Computed binding of antibody Fv variants to a bacterial molybdopterin synthase sulfur carrier subunit

The target is the molybdopterin synthase sulfur carrier subunit from Bacteria: MTRILYFGRVAEKLGTEGALELPAEGLTVREIRRRLADQDEVAADALIRSDVRASVDQVIAGEDALARPDQEIAFFSIFSGG

The starting binder is an antibody Fv, with heavy chain HC and light chain LC each numbered sequentially: VH: QVQLVQSGAEVKKPGSSVKVSCKASGYNFIVSPTHWVRQAPGQGLEWIGYIMAIANHIEYNQKFKDKATITADESTNTAYMELSSLRSEDTAVYYCARFKYSSAYWGQGTLVTVSS VL: DIQMTQSPSTLSASVGDRVTITCSASSSVVWLHWYQQKPGKAPKLLIYTISNLASGVPARFSGSGSGTEFTLTISSLQPDDFATYYCHQDSALPWTFGQGTKVEVK

The two are predicted to dock like this:
């Protein structure tokens, strides 16, 4: 199981951590988001939003960025009121 | 290179407050949680909390929830921790830190001394 | 809160000794780290996630354990290793540290 960190409004709904089993070669941020969202309706509502961004190893990551089990993976809402 | 540079030592009277700064450089401050850890003289390490600036997300150790207020200024890459209603038991070195999967970076520490 | 208890609190040792420090958690942890601290200095990461050496840490340091019981081992103590050692969990908030183990000259 790979540790997933949550911050902001995502954390308010899901707590500060989640988990997902990732293959050694990794998955894209898009696929990770989709699999986490598939865990239940609360996760889907929290993660499938335009203001929810991702980071890999504390660097902002786009949807096609690859993330591996040995990296820090986070999802967070951006605080801009937008 | 990653650096966290803290404000200087403070001597304070009981009942007052203090604000410690932690200026970060060499990494993306706003997407990296900044943690605060204290160490009382001759004692171990205690985690106080963290801020993840881009999400305006702050977590506190319940022990320090009414003592510490953690903030950040994204324009200056600086985290702050304010300690209120100071007591002699609050005398400690206060560290800011960045923790990453395989590495840890600490500020030099700020000694806060509370005495009459 | 997950309490981390180290043993021993103080350890007297000589250069060349094998040193073992244990860390016991009040509930299961996965993300367990070890730090070294010398007087007047910030802690330095030695071992991350139980058994992985941090960059620049000598091979004489090793970590092991799982669940609630963890061990830091120094295979042959060197003069630079007289310091205080802390275990640290970041599996659950609040993050907690062990109380420390001071390794001092015999």
């Amino acid at each position: 199981m790979t540790r997933i960190l949550y911050f902001g409004r995502v954390a308010e709904k899901l707590g500060t951590e989640g988990a997902l089993e990732l293959p050694a070669e990794g998955l894209t941020v898009r696929e990770i988001r989709r699999r986490l969202a598939d865990q239940d309706e609360v996760a889907a509502d929290a993660l499938i939003r335009s203001d929810v961004r991702a980071s890999v190893d504390q660097v902002i990551a786009g949807e096609d960025a690859l993330a591996r089990p040995d990296q820090e993976i986070a999802f967070f809402s951006i605080f801009s009121g937008g | 290179q990653v650096q966290l540079v803290q404000s200087g030592a403070e001597v304070k009277k009981p009942g007052s407050s203090v604000k410690v700064s932690c200026k970060a450089s060499g990494y993306n401050f706003i997407v990296s949680p900044t943690h605060w850890v204290r160490q009382a003289p001759g004692q171990g390490l205690e985690w106080i909390g963290y801020i993840m600036a881009i999400a305006n997300h702050i977590e506190y150790n319940q022990k320090f929830k009414d003592k510490a207020t953690i903030t950040a200024d994204e324009s200056t890459n600086t985290a702050y921790m304010e300690l209120s209603s100071l007591r002699s038991e609050d005398t400690a070195v206060y560290y800011c830190a960045r923790f990453k999967y395989s590495s840890a970076y600490w500020g030099q520490g700020t000694l806060v001394t509370v005495s009459s | 809160d997950i309490q981390m208890t180290q043993s021993p609190s103080t350890l007297s040792a000589s250069v060349g000794d094998r040193v073992t420090i244990t860390c016991s958690a009040s509930s299961s942890v996965v993300w367990l780290h070890w730090y070294q601290q010398k007087p007047g200095k910030a802690p330095k990461l030695l071992i991350y996630t139980i058994s992985n050496l941090a960059s620049g840490v000598p091979a004489r340091f090793s970590g092991s354990g799982s669940g609630t019981e963890f061990t830091l081992t120094i295979s042959s103590l060197q003069p630079d290793d007289f310091a205080t050692y802390y275990c640290h969990q970041d599996s659950a908030l609040p993050w907690t540290f062990g109380q420390g183990t001071k390794v001092e000259v015999k």

All structures and binding outcomes below are computed; none has been measured.

(1) Candidate HC Asn56Tyr + HC Arg98Thr, built on the starting design as the template; predicted affinity falls far below the template, which is kept. Asn56, in CDR-H2, packs against the target's Phe79, and Arg98, in CDR-H3, hydrogen-bonds to the target's Gln58. With both swaps, the complex has no reliable modelled position. Thr is shorter than Arg and uncharged, so the Gln58 bond is probably lost, but the pair does not show which swap does the harm.

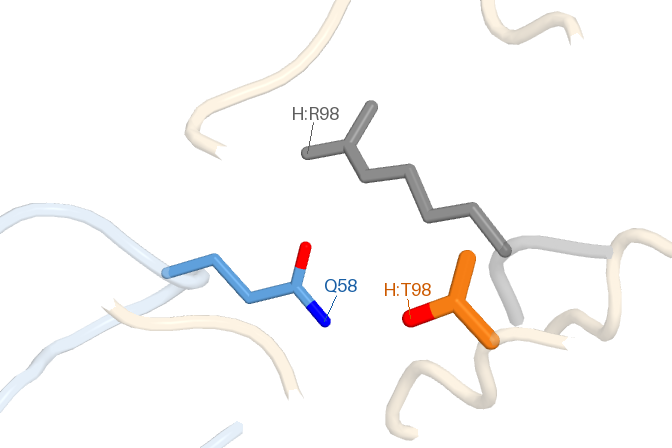
HC Arg98Thr near target Gln58, with the old side chain in gray, the new one in orange and the target in blue. Throughout, dashed lines are the polar contacts of just the one model drawn; the text follows the consensus of the predictions, so the two can differ.

(2) On the computed evidence, HC His57Phe is a large loss for binding, and the template stands. In CDR-H2, His57 packs on the target's Phe7 and Gly8 and its side chain hydrogen-bonds to the backbone of Gly8. The Phe57 version cannot be placed with confidence. Phe keeps an aromatic ring but cannot form a side-chain hydrogen bond, which may be why it fails.

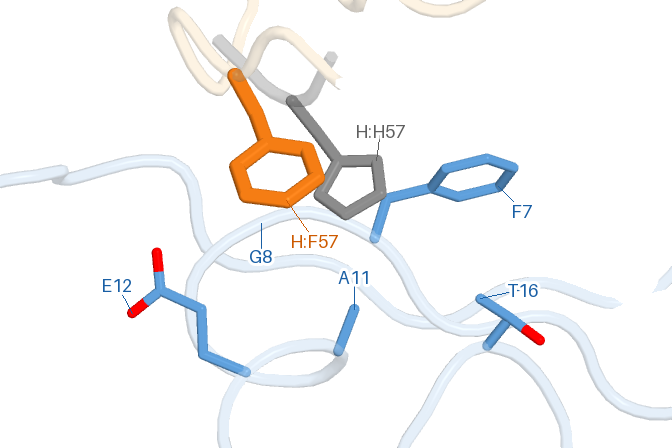
HC His57Phe beside target residues Phe7, Gly8, Ala11, Glu12 and Thr16.

(3) Here is what LC Asp90Ser + LC Ser91Glu does to this binder: it lowers predicted affinity severely, so the template is unchanged. Both residues lie in CDR-L3. Asp90 makes a salt bridge with the target's Arg3 and a backbone hydrogen bond to it; Ser91 only grazes Arg3 and Glu17. No dependable placement emerges for the pair. The swaps remove a negative charge facing Arg3 and add one near the acidic Glu17, a plausible source of trouble, though the two effects cannot be separated.

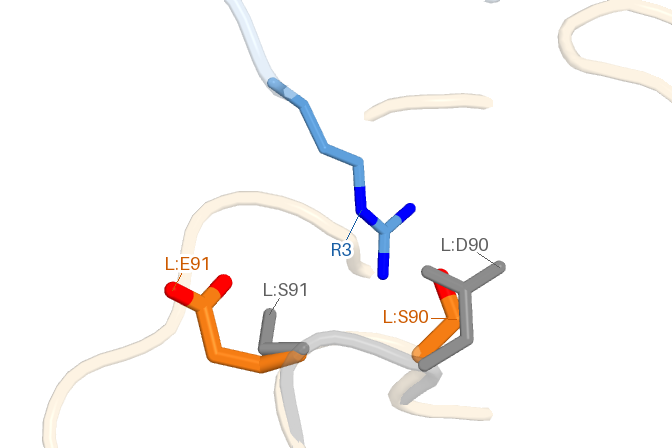
LC Asp90Ser and LC Ser91Glu near target Arg3, with the candidate laid onto the earlier design's pose.

(4) The reading on HC Lys100Tyr + HC Tyr101His is probably no real difference in predicted affinity, and the template is retained. Both sit in CDR-H3. Lys100 packs on the target's Asp57; Tyr100 packs on Asp57 and Gln58 and adds a hydrogen bond to Asp57. Tyr101 packs on Asp70, whereas His101 makes only slight contact with Asp70 and Glu72. The gain at one position may offset the loss at the other.

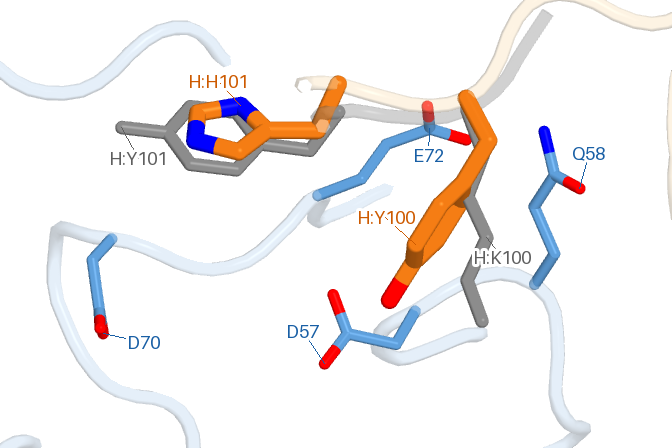
HC Lys100Tyr and HC Tyr101His near target residues Asp57, Gln58, Asp70 and Glu72.

(5) Candidate HC Glu59Ala; predicted affinity drops far below the template, which carries on. Glu59, in CDR-H2, has only a marginal contact with the target's Thr16, and the Ala59 version yields no trustworthy arrangement of the complex. Ala removes both charge and length, but so small a contact does not explain so large a predicted loss.

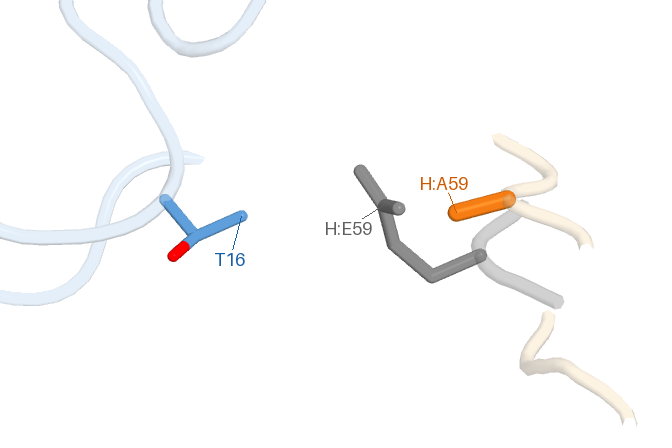
HC Glu59Ala near target Thr16.

(6) In the predictions, HC Tyr101Phe + LC Asp90Leu is close to a non-event for binding, and the template stays in place. Phe101 in CDR-H3 still packs on the target's Asp70, as Tyr101 does. In CDR-L3, Leu90 loses the salt bridge to Arg3 but keeps the backbone hydrogen bond. That retained bond may be what matters most at position 90.

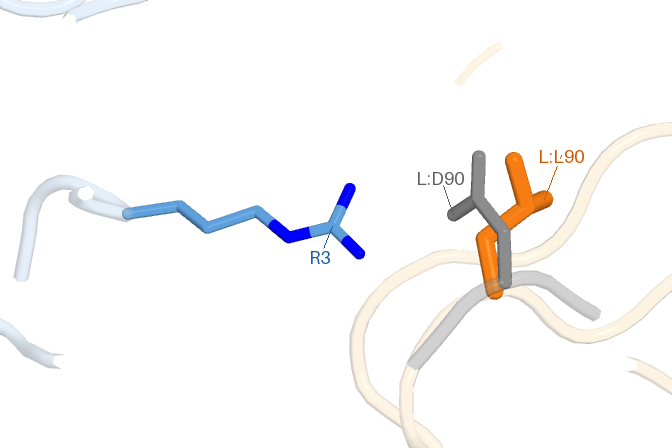
LC Asp90Leu near target Arg3.

(7) Here is what HC Ala55Phe does to this binder: it lowers predicted affinity by a wide margin, and the template is kept. Ala55, in CDR-H2, packs on the target's Phe7. With Phe55 the computed complex loses any well-defined position. Phe is far larger than Ala, so the likely problem is a lack of room.

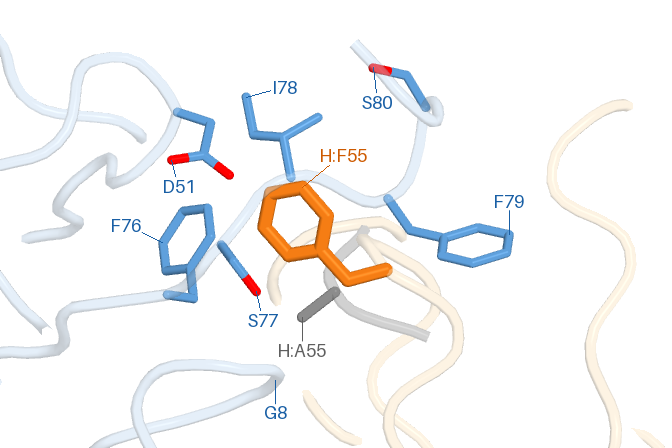
HC Ala55Phe near target residues Gly8, Asp51, Phe76, Ser77, Ile78, Phe79 and Ser80, with the candidate laid onto the earlier design's pose.

(8) The reading on HC Ser32Ile + HC Pro33Asp + HC Lys100Arg is probably a severe loss in predicted affinity; the template is not replaced. In CDR-H1, Ser32 packs on and hydrogen-bonds to the target's Gln58, and Pro33 packs on Phe7. In CDR-H3, Lys100 packs on Asp57. None of the three replacements has a reliable modelled contact. Ile32 cannot make a side-chain hydrogen bond, and Asp33 puts a charge against an aromatic ring; either could contribute.

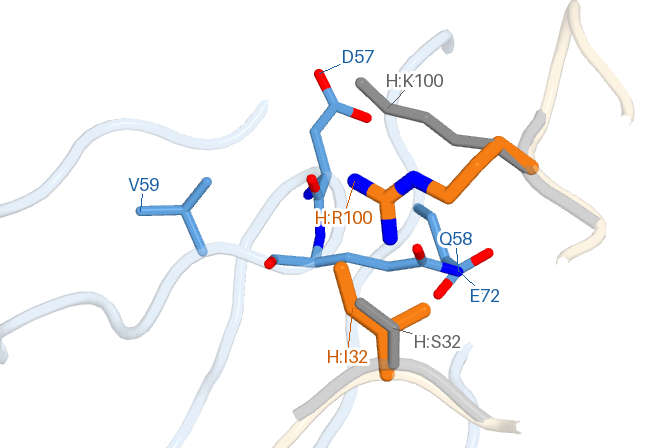
HC Ser32Ile and HC Lys100Arg near target residues Asp57, Gln58, Val59 and Glu72, with the candidate laid onto the earlier design's pose.

(9) Candidate HC Tyr50Ile + HC Tyr101Thr + LC Ser91Ile; predicted affinity falls far short of the template, which remains. Tyr50 in CDR-H2 packs on the target's Phe7, Tyr101 in CDR-H3 packs on Asp70, and Ser91 in CDR-L3 makes slight contact with Arg3 and Glu17. The combination leaves the complex without a credible placement. Two aromatic side chains disappear at once, a possible cause, but the shares of the three swaps are unknown.

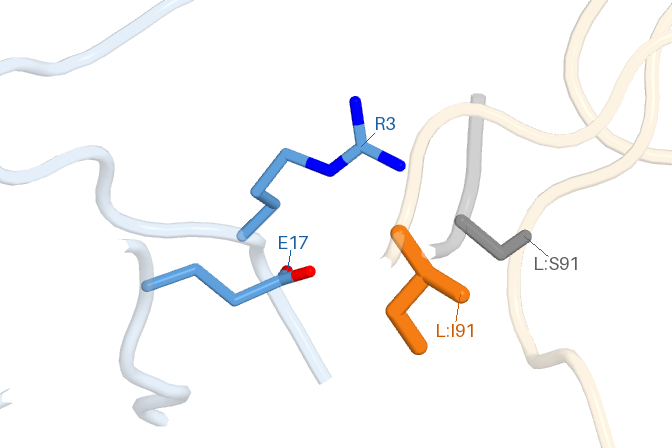
LC Ser91Ile near target residues Arg3 and Glu17.

(10) By computation, HC Asn28Ser is a gain for binding, and it is carried forward into the template. Residue 28 lies in CDR-H1, where Asn and Ser alike only skim the target's Gln58. Ser is smaller and still polar, but the contacts do not account for the improvement.

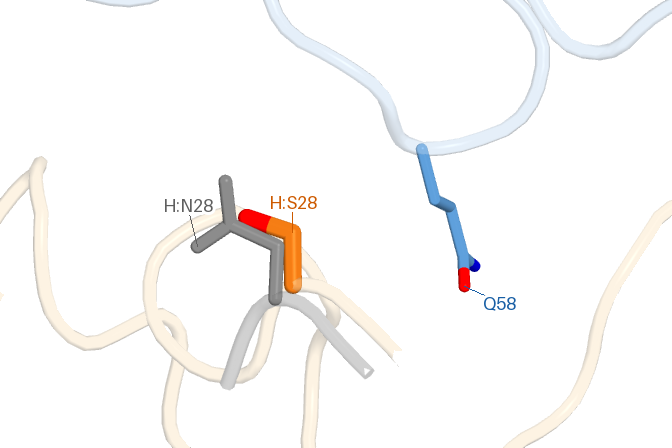
HC Asn28Ser near target Gln58.

(11) Here is what LC Asp90Leu, now on its own, does to this binder: it leaves predicted affinity about where it was, and the template does not change. As before, Leu90 gives up the salt bridge with the target's Arg3 and keeps the backbone hydrogen bond. Tested alone, the swap suggests that the side-chain charge at this position adds little.

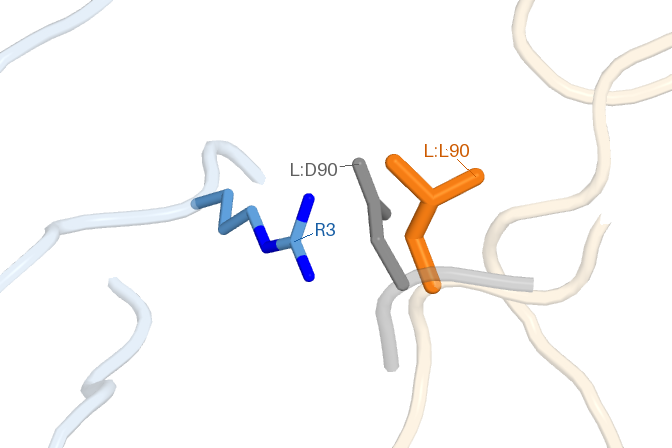
LC Asp90Leu near target Arg3, in the updated template.

(12) The reading on HC Pro33Arg + HC Tyr50Asn is probably a loss in predicted affinity, and the template holds. Arg33 in CDR-H1 still packs on the target's Phe7 and gains a salt bridge with Glu72. Asn50 in CDR-H2 has no lasting contact, where Tyr50 packs on Phe7, and HC Ala55 also loses its packing there. Small, polar Asn is probably a poor partner for Phe7, and the new salt bridge does not make up the difference.

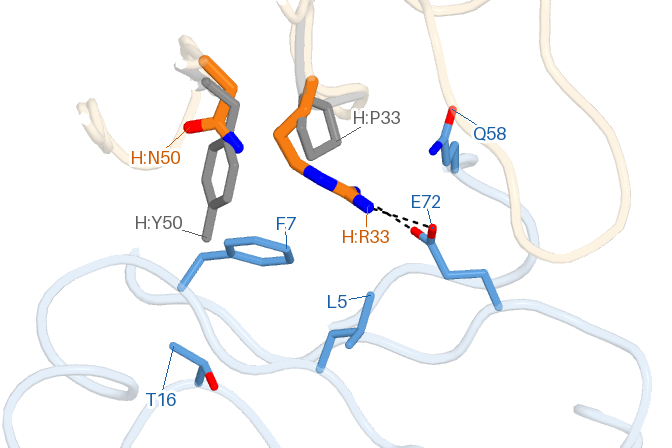
HC Pro33Arg and HC Tyr50Asn near target residues Leu5, Phe7, Thr16, Gln58 and Glu72.

(13) Candidate HC Asn56Ile; predicted affinity roughly matches the template, which is left as it is. In CDR-H2, Ile56 packs on the target's Phe79 just as Asn56 does. The side chain's polarity therefore seems to matter little here.

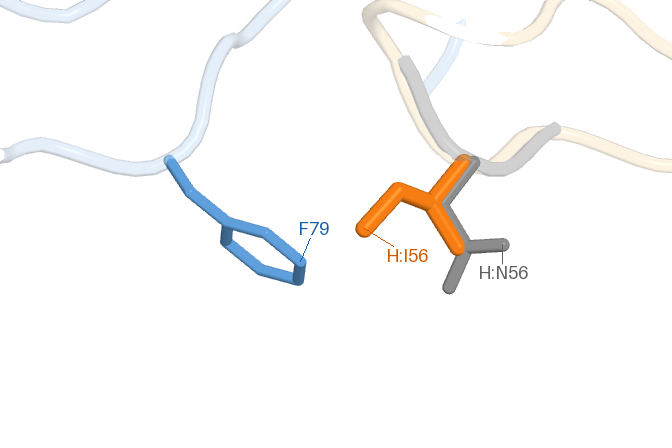
HC Asn56Ile near target Phe79.

(14) As computed, HC Asn56Gly + HC Tyr101Arg is a large gain for binding, and both swaps join the template. Gly56 in CDR-H2 has only a trace of contact with the target's Phe79. Arg101 in CDR-H3 packs on Asp70 and Gln71, its side chain hydrogen-bonds to the backbone of Asp70, and its own backbone hydrogen-bonds to Glu72. LC Trp31 also gains a hydrogen bond to Glu17. A positive charge suits this acidic patch, which makes Arg101 the likelier contributor, though the pair was not separated.

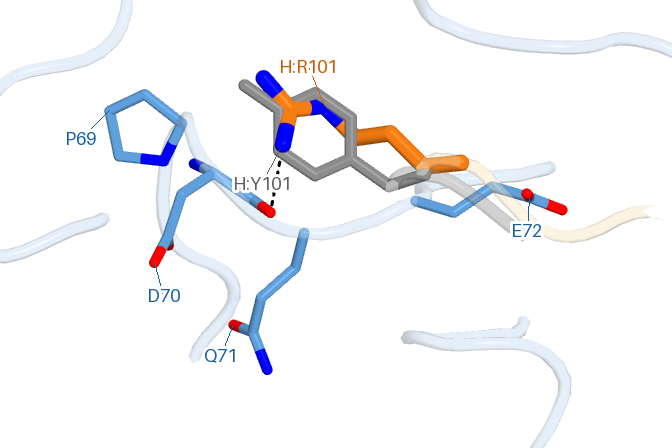
HC Tyr101Arg near target residues Pro69, Asp70, Gln71 and Glu72.

(15) Here is what HC Ile54Tyr does to this binder: it lowers predicted affinity, and the template is retained. In CDR-H2, Ile54 packs on the target's Phe76 and Ile78 and shares a backbone-to-backbone hydrogen bond with Phe79. Tyr54 packs on Arg53 and Phe76 instead, without that bond. HC Val31 and HC Lys100 also lose packing on Gln58. The bulkier, more polar Tyr probably fits this greasy strip less well.

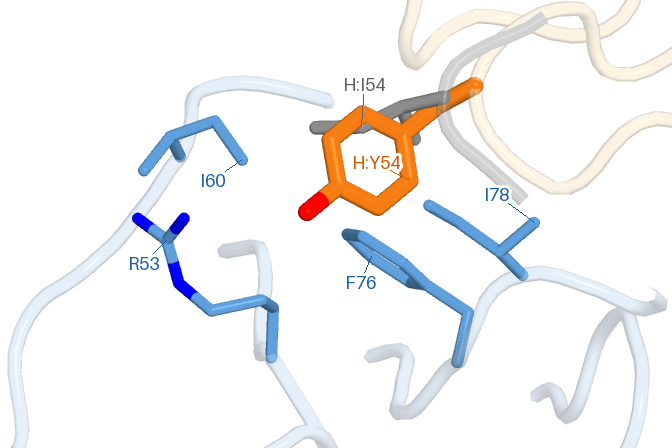
HC Ile54Tyr near target residues Arg53, Ile60, Phe76 and Ile78.

(16) The reading on HC Ile30Ala + HC Ser103Ala + LC Trp31Tyr is probably a gain in predicted affinity, and all three swaps enter the template. HC residues 30 (CDR-H1) and 103 (CDR-H3) have no steady target contact before or after. In CDR-L1, Tyr31 still packs on the target's Arg3 but loses Trp31's hydrogen bond to Glu17. HC Val31 gains packing on Ile60, while LC Leu93 loses Thr16. These mixed changes do not explain the gain or show which swap provides it.

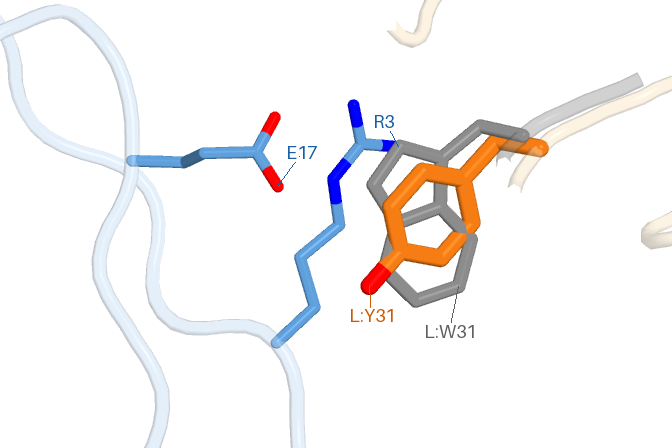
LC Trp31Tyr near target residues Arg3 and Glu17.

The best design overall is this last template, predicted to bind far better than the starting design. It carries HC Asn28Ser, Ile30Ala, Asn56Gly, Tyr101Arg and Ser103Ala, with LC Trp31Tyr: VH: QVQLVQSGAEVKKPGSSVKVSCKASGYSFAVSPTHWVRQAPGQGLEWIGYIMAIAGHIEYNQKFKDKATITADESTNTAYMELSSLRSEDTAVYYCARFKRSAAYWGQGTLVTVSS VL: DIQMTQSPSTLSASVGDRVTITCSASSSVVYLHWYQQKPGKAPKLLIYTISNLASGVPARFSGSGSGTEFTLTISSLQPDDFATYYCHQDSALPWTFGQGTKVEVK

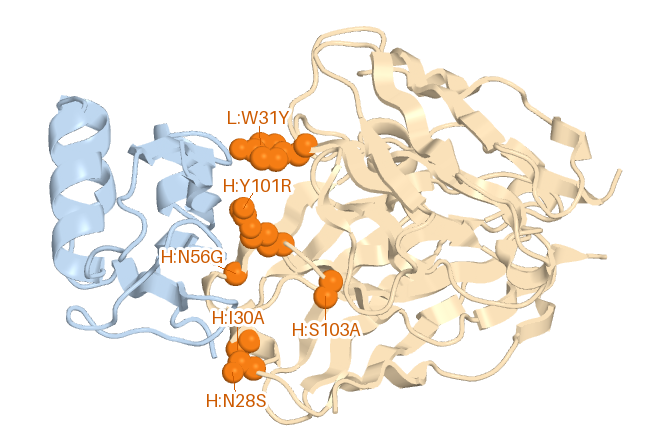
The whole final complex, with the target in pale blue, the binder in pale orange and the side chains that differ from the start as orange spheres.

For this target, the predictions favor a heavy-chain-led interface built around Phe7. HC 57 wants His, which can both pack and hydrogen-bond to Gly8, and HC 55 wants a side chain as small as Ala. HC 50 appears to want an aromatic residue, since both replacements tried there, Ile and Asn, came with losses, though always alongside other swaps. HC 54 favors Ile against Phe76 and Ile78.

Around Gln58, the predictions support keeping HC Ser32 and HC Arg98 as hydrogen-bonding side chains, though each was changed only in company. Near Asp70 and Glu72, Arg at HC 101 looks the most promising choice, with the credit still shared with Gly56. HC Glu59 is best left alone, for reasons the contacts do not reveal.

Other positions look more forgiving. HC 56 accepts Ile, and Gly appears in the best design. LC 90 tolerates Leu, provided the backbone bond to Arg3 survives. The main things to avoid are bulk at HC 55, loss of the hydrogen-bonding side chain at HC 57, and small or polar replacements for the residues that pack on Phe7.